# A nanobody against a tetratricopeptide repeat protein: mutations at the interface

The target is a tetratricopeptide repeat protein, possibly one domain of it.

Target sequence: MRISVILSYILFTTVSPVMAQNAYVSLGRQALFDGEFRKAVAHLERACVIDTTNADTYWMLGYSYYHNRAYKKCVTAYTKAISLKPVDGSAYLWRARAKSHMAKDPQISQSDKEKSLLGSIIDYTKALDIDGNDMLIYQNRAIAYREYGEFKLLSSKQADKARGVNSLKASITDLERVLNSDASRGDIENLIAISKEKLASATGRR

Starting nanobody, numbered sequentially along the chain: QVQLQESGGGLVQPGGSLRLSCAASGTKLRDNPLGWYRQAPGKERELVASILPTSYPLYAESVEGRFTISRDNVKNTLYLQMNSLKPEDTAMYYCRDSNSRSWGQGTQVTVSS

Every structure and every change in binding described here is computed, not measured in an experiment.

1. The first candidate carries P53F/T54I, two neighboring mutations in CDR2. Predicted binding is greatly reduced, and the starting design remains the incumbent. There, the binder's Pro53 lies against target Trp59 and Ser90. Thr54 hydrogen-bonds to Asp56 through its side chain and to Lys85 through its backbone, while touching Trp59 and Asp88. The model cannot place the variant reliably, so its new contacts cannot be read. One plausible factor is that isoleucine has no side-chain group to replace threonine's hydrogen bond to Asp56.

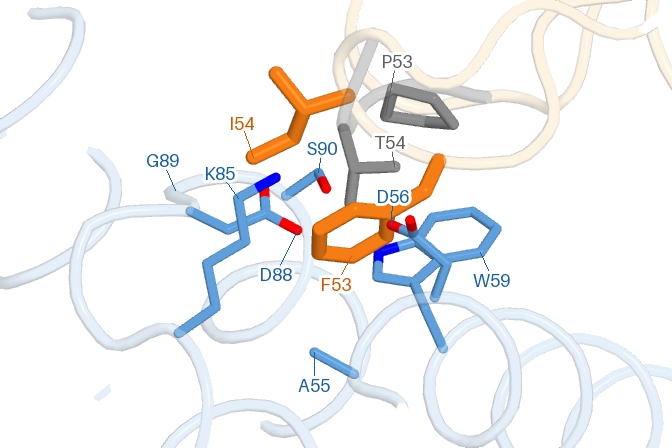
P53F/T54I, laid onto the earlier design's pose, near target Asp56, Trp59, Lys85, Asp88 and Ser90; the old side chains are gray, the new ones orange and the target's residues blue. Dashes in these pictures mark polar contacts in a single prediction; the discussion ignores those that don't recur across predictions.

2. R30L replaces a charged CDR1 side chain with a nonpolar one. Predicted binding is essentially unchanged, and the incumbent stays. Arg30 only grazes target Asp131 in this design, and Leu30 makes no lasting contact at all. Nearby, the binder's Asn32 gains a hydrogen bond to Tyr63, and Ser98 rests against the same tyrosine. The flat result probably reflects how little Arg30 contributes in this pose.

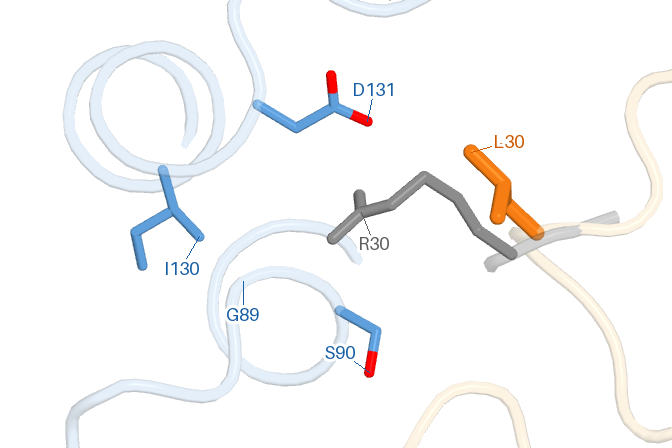
R30L in CDR1, with target Gly89, Ser90, Ile130 and Asp131.

3. The next candidate is Y56L, in CDR2. Predicted binding is improved, so this design becomes the incumbent. The binder's Tyr56 lies against the target's Asp56, an acidic partner that shares its number by coincidence. Leu56 gives up that contact, but its backbone now hydrogen-bonds to target Arg29. In CDR3, a backbone hydrogen bond from Asn99 to Tyr63 replaces the one from Ser98's side chain. With the mutation standing alone, the gain belongs to it; the smaller side chain may let the backbone come closer to Arg29.

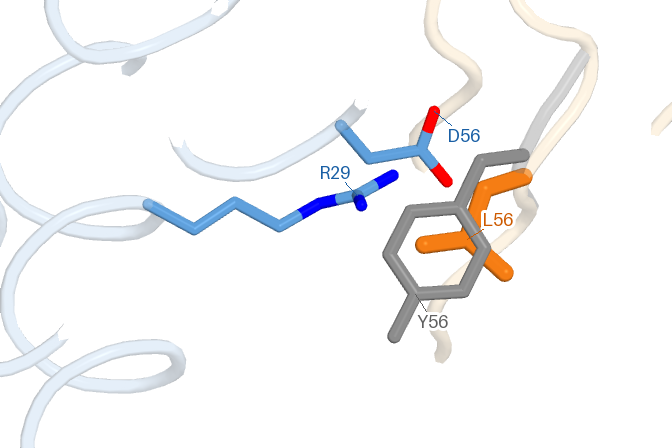
Y56L in CDR2, with target Arg29 and Asp56.

4. L34N/L58I pairs a CDR1 mutation with one at the edge of CDR2. The calculation strongly disfavors the pair, and the Y56L design is retained. Position 34 touches target Phe33 only lightly, whether leucine or asparagine is there. Position 58 likewise stays against Arg29 as either leucine or isoleucine. The one listed loss is the backbone hydrogen bond from Asn99 to Tyr63. That seems too little to explain so large a drop, and the two mutations cannot be separated.

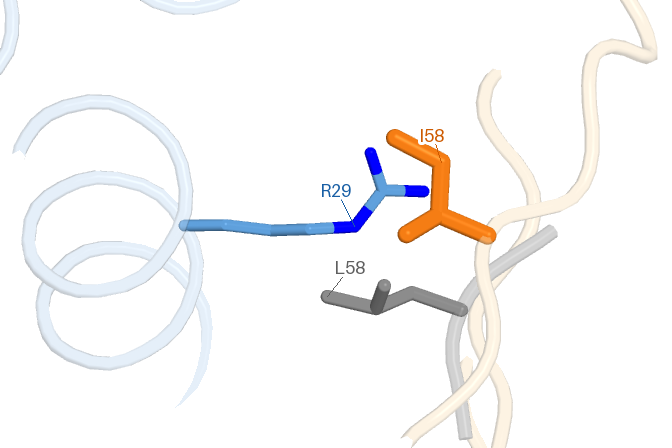
L58I in CDR2, with target Arg29.

5. K28N/P53R changes the start of CDR1 and the tip of CDR2. Predicted binding is reduced, leaving the incumbent in place. Lys28 lies beside target Asp134, and Asn28 hydrogen-bonds to it. Arg53 keeps contact with Trp59, forms salt bridges with Asp56 and Asp88, and hydrogen-bonds to Ser90, but it also sits near positively charged Lys85. Leu52 shifts from Arg29 toward Asp56 and Trp59, while Asn99 trades its backbone bond to Tyr63 for contact with His67. Repulsion from Lys85 may offset some of the new attraction, though the pair leaves each mutation's share unknown.

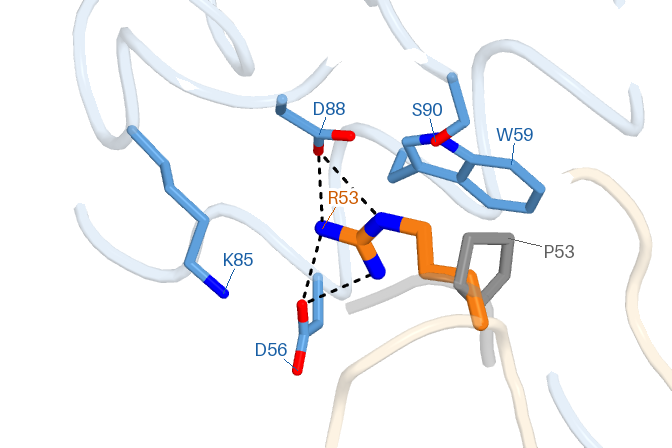
P53R in CDR2, with target Asp56, Trp59, Lys85, Asp88 and Ser90.

6. P53A/S98G trims one side chain in CDR2 and another in CDR3. Predicted binding falls sharply, and the incumbent is kept. Ala53 still meets target Trp59 but no longer reaches Ser90. Ser98 rests against Tyr63, whereas Gly98 makes only slight contact with Leu32, Phe33, Phe37 and Tyr63. Thr54 also loses its hydrogen bond to Asp56, and Leu52 exchanges Arg29 for Asp56 and Trp59. Lost side-chain surface is a likely contributor, but which position matters more is not resolved.

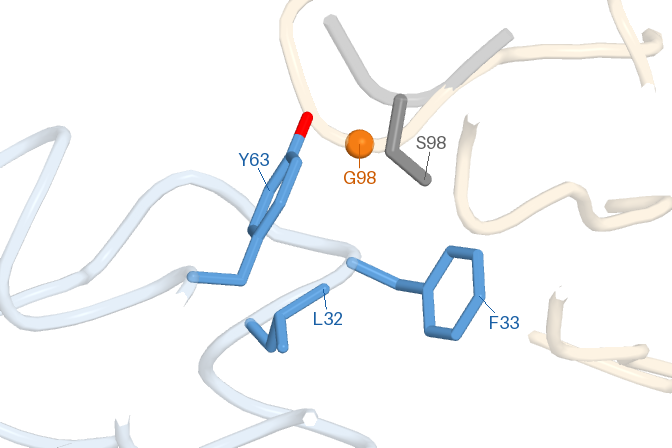
S98G in CDR3, with target Leu32, Phe33 and Tyr63.

7. With S50G/L58M, both mutations fall in CDR2. Predicted binding is about the same, so the incumbent does not change. Ser50 hydrogen-bonds to target Arg29 through both backbone and side chain and leans on Phe33; Gly50 loses both bonds and merely brushes Phe33. Met58 keeps Leu58's contact with Arg29 and adds Phe33, while Leu52 moves off Arg29. The longer methionine may compensate for what glycine gives up, although the combined result cannot prove it.

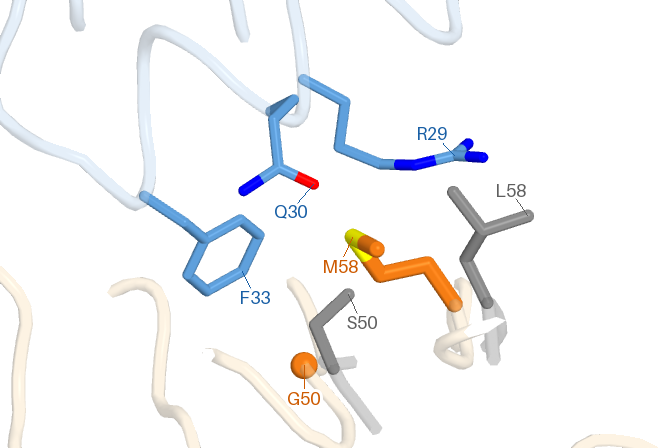
S50G/L58M in CDR2, with target Arg29, Gln30 and Phe33.

8. L34P/L52Q introduces a proline into CDR1 and a polar side chain into CDR2. The calculation disfavors this candidate by a large margin, and the incumbent holds. Leu34 makes only light contact with target Phe33, whereas Leu52 is well buried against Arg29, Phe33 and Met60. No trustworthy placement emerges for the variant, so its contacts remain unknown. Putting polar glutamine against Phe33 and Met60 is a reasonable suspect, but L34P could also be responsible.

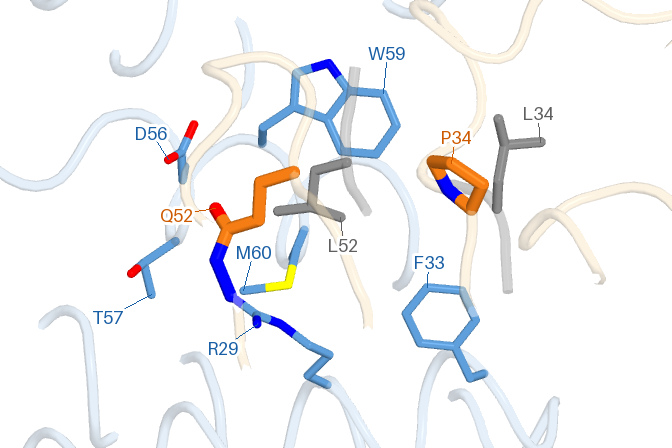
L34P/L52Q, with target Arg29, Phe33, Asp56, Trp59 and Met60.

9. L52F/T54N is another double mutation in CDR2. Predicted binding is reduced, and the incumbent stands. Phe52 retains target Arg29 and Met60 and adds Asp56 and Trp59, but gives up Phe33. Asn54 exchanges threonine's hydrogen bond to Asp56 and contact with Trp59 for a side-chain bond to Asp88 and a backbone bond to Lys85. In CDR3, Ser98 gains Leu32 and a bond to Tyr63; Asn99 gains His67 but loses its backbone bond to Tyr63. More contacts do not bring a better prediction here, perhaps because the larger ring displaces the original packing.

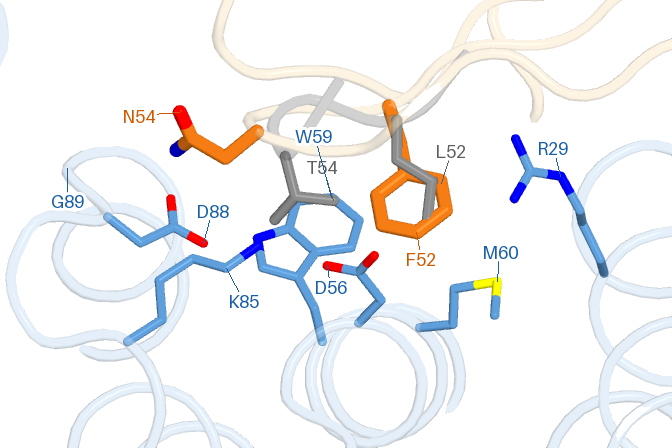
L52F/T54N in CDR2, with target Arg29, Asp56, Trp59, Met60, Lys85 and Asp88.

10. P33M/P53R replaces prolines in CDR1 and CDR2. Predicted binding is greatly reduced; the incumbent is unchanged. Pro33 nestles among target Leu32, Phe33, Trp59 and Tyr63, and Pro53 covers Trp59 and Ser90. The variant has no dependable modeled pose, which prevents a contact-by-contact comparison. Both replacements are longer and more flexible than proline and may disturb these compact contacts, but their separate effects are hidden.

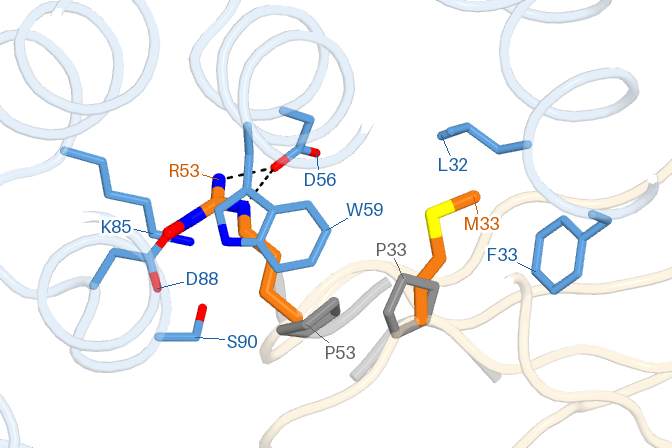
P33M/P53R, with target Leu32, Phe33, Asp56, Trp59, Lys85, Asp88 and Ser90.

11. D31Y/S98A combines a CDR1 mutation with one in CDR3. The calculation favors it, and it becomes the new incumbent. Asp31 touches target Leu93 and sits near Asp134, another negative charge. Tyr31 keeps the backbone hydrogen bond to Trp94, reaches Ser90, Leu93, Asp131, Asp134 and Ile137, and hydrogen-bonds to both aspartates. Ala98 keeps Tyr63 and adds Phe33, while Asn99 gains His67. Removing a like charge and adding an aromatic side chain plausibly helps, but the pair does not isolate either mutation's contribution.

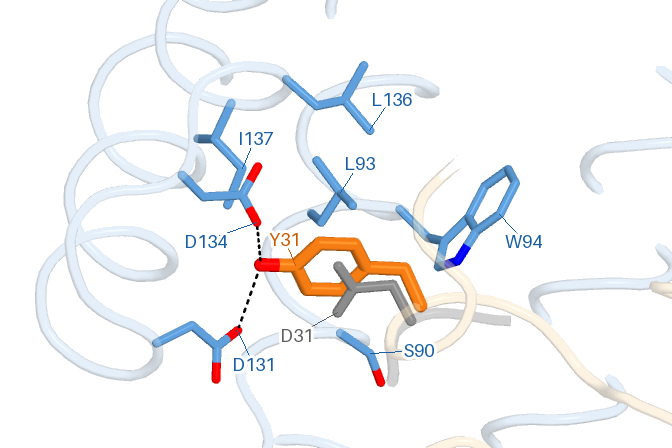
D31Y in CDR1, with target Ser90, Leu93, Trp94, Asp131, Asp134, Leu136 and Ile137.

12. R30F/L34G alters two CDR1 positions. Predicted binding is much reduced, so the incumbent remains. Arg30 now contacts target Asp131 and forms a salt bridge with Asp134; Phe30 only skims Ser90 and Asp134. Position 34 touches Phe33 lightly before and after. Tyr31 trades Ser90 for Leu136, Asn32 bonds to Tyr63 and Thr54 meets Asp88, but Leu56 loses its backbone bond to Arg29 and Asn99 loses His67. Loss of positive charge beside two acids may contribute, which also fits R30L's small effect when Arg30 was scarcely engaged. L34G could matter too.

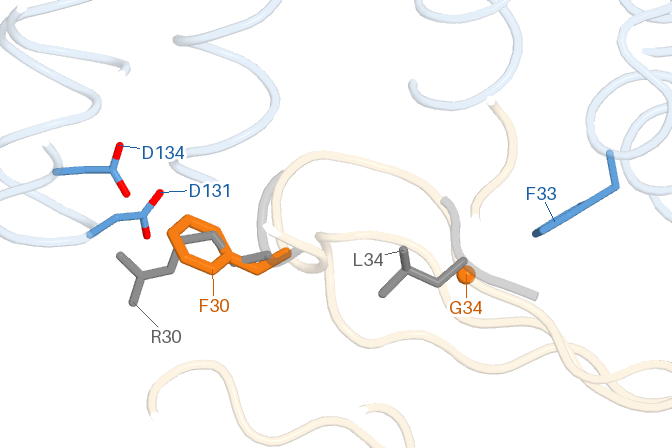
R30F/L34G in CDR1, with target Phe33, Asp131 and Asp134.

13. N32S/L52F joins a small CDR1 change to a larger CDR2 side chain. Predicted binding drops by a large amount, and the incumbent persists. Asn32 lightly meets target Tyr63 and Trp94, contacts that Ser32 does not hold. Phe52 retains Arg29, Trp59 and Met60 and adds Leu32 and Phe33. Asn99 moves from His67 to Trp94. The shorter serine offers less reach, but the contacts do not settle how the penalty is divided.

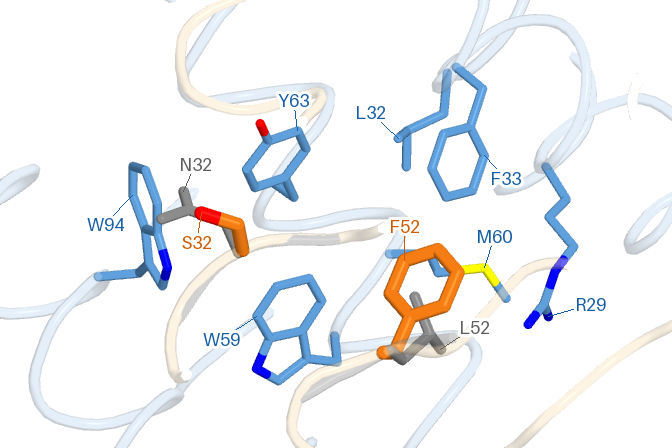
N32S/L52F, with target Arg29, Leu32, Phe33, Trp59, Met60, Tyr63 and Trp94.

14. K28T/L58D changes one residue in CDR1 and another in CDR2. Predicted binding is improved, and this candidate replaces the incumbent. Lys28 rests on target Leu136, whereas Thr28 makes only faint contact with Asp134 and Leu136. Asp58 remains against Arg29, as leucine was. The negative charge now facing Arg29 offers a sensible explanation, although no salt bridge is listed in this model and K28T may share the credit.

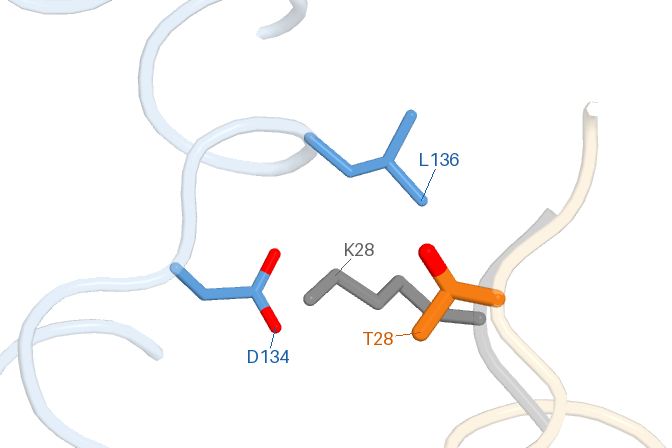
K28T in CDR1, with target Asp134 and Leu136.

15. R101K exchanges one positively charged CDR3 residue for another. Predicted binding is unchanged to any useful degree, and the incumbent stays. Neither Arg101 nor Lys101 holds a lasting contact with the target. A conservative swap away from the working contacts would be expected to matter little.

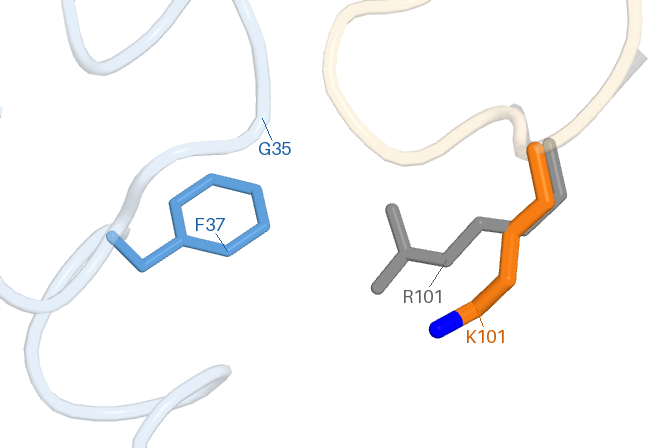
R101K in CDR3, with target Gly35 and Phe37.

16. P33T tests the CDR1 proline on its own. Predicted binding is reduced, and the incumbent is retained. Thr33 keeps all of Pro33's neighbors, namely target Leu32, Phe33, Trp59 and Tyr63, and even adds a hydrogen bond to Tyr63. The loss can be assigned to this mutation, but the listed contacts do not explain it.

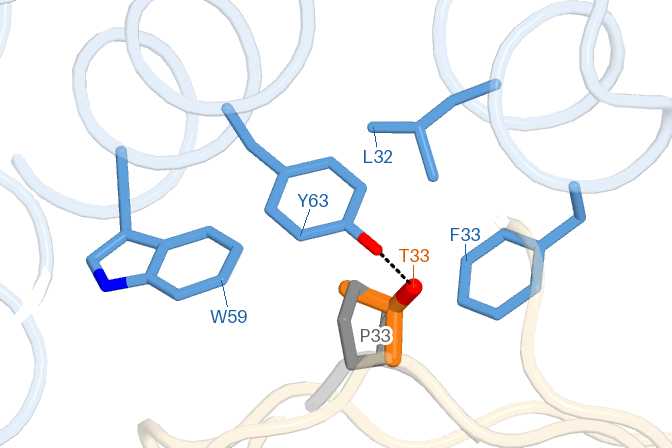
P33T in CDR1, with target Leu32, Phe33, Trp59 and Tyr63.

17. L52F now appears as a single mutation. The calculation disfavors it, and the incumbent stands. Phe52 keeps target Arg29, Phe33, Trp59 and Met60 and adds Leu32. Asp58 also gains a salt bridge with Arg29. Against this, Ser50's side chain loses its hydrogen bond to Arg29, and Thr54 leaves Trp59. The bulkier ring may gain its own contacts at the expense of its neighbors'.

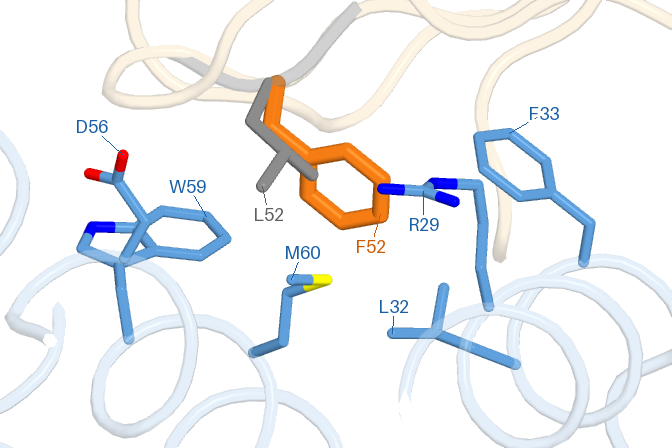
L52F in CDR2, with target Arg29, Leu32, Phe33, Asp56, Trp59 and Met60.

18. G35S adds a small polar side chain in CDR1. Predicted binding is about the same, so the incumbent is not replaced. Gly35 touches target Phe33 faintly; Ser35 makes fuller contact. Tyr37 gains hydrogen bonds to both the backbone and side chain of Asp34, and Ala98 touches Tyr63. These additions bring no clear predicted benefit, and the contacts do not show why.

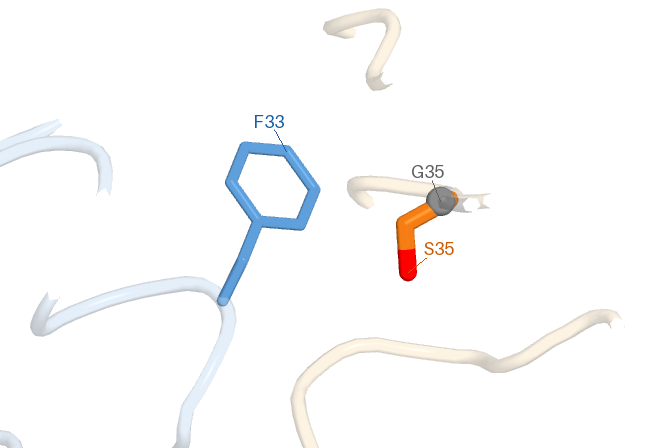
G35S in CDR1, with target Phe33.

The best design overall is the one from the fourteenth trial, carrying K28T/D31Y/Y56L/L58D/S98A. Its predicted binding is far better than the starting design's, and its modeled interface is confident.

Final nanobody sequence: QVQLQESGGGLVQPGGSLRLSCAASGTTLRYNPLGWYRQAPGKERELVASILPTSLPDYAESVEGRFTISRDNVKNTLYLQMNSLKPEDTAMYYCRDANSRSWGQGTQVTVSS

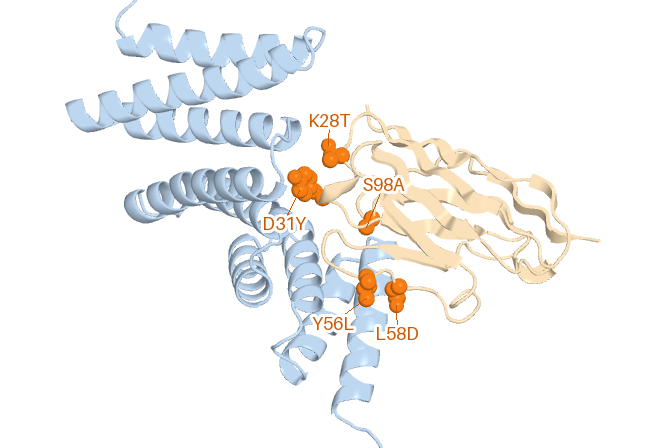
The whole final complex, with the target pale blue, the binder pale orange and the side chains that differ from the start shown as orange spheres.

The predictions favor a binder that covers the target's nonpolar patch and answers the charges around it. Leu52 and Pro33 carry the center, against Phe33, Trp59 and their neighbors. Each is best left alone: L52F and P33T both lower predicted binding as single mutations. Pro53 suits Trp59 and Ser90; every candidate that changes it fares worse, though always with a partner mutation.

At the acidic edge, the predictions favor tyrosine at position 31, reaching Asp131 and Asp134, with Arg30 alongside, which bonds to Asp131 in the final model. Near Arg29, they favor leucine at position 56 and, tentatively, aspartate at 58. A small nonpolar alanine at 98 appears in a favored pair, while glycine there appears in a disfavored one.

What to avoid is added bulk at position 52, a negative charge facing the target's aspartates, and judging a mutation by its number of contacts. Changes at position 34 also call for caution, since all three occur in strongly disfavored pairs, though none was tested alone. Positions 35 and 101 tolerate the single substitutions tried, with no predicted gain.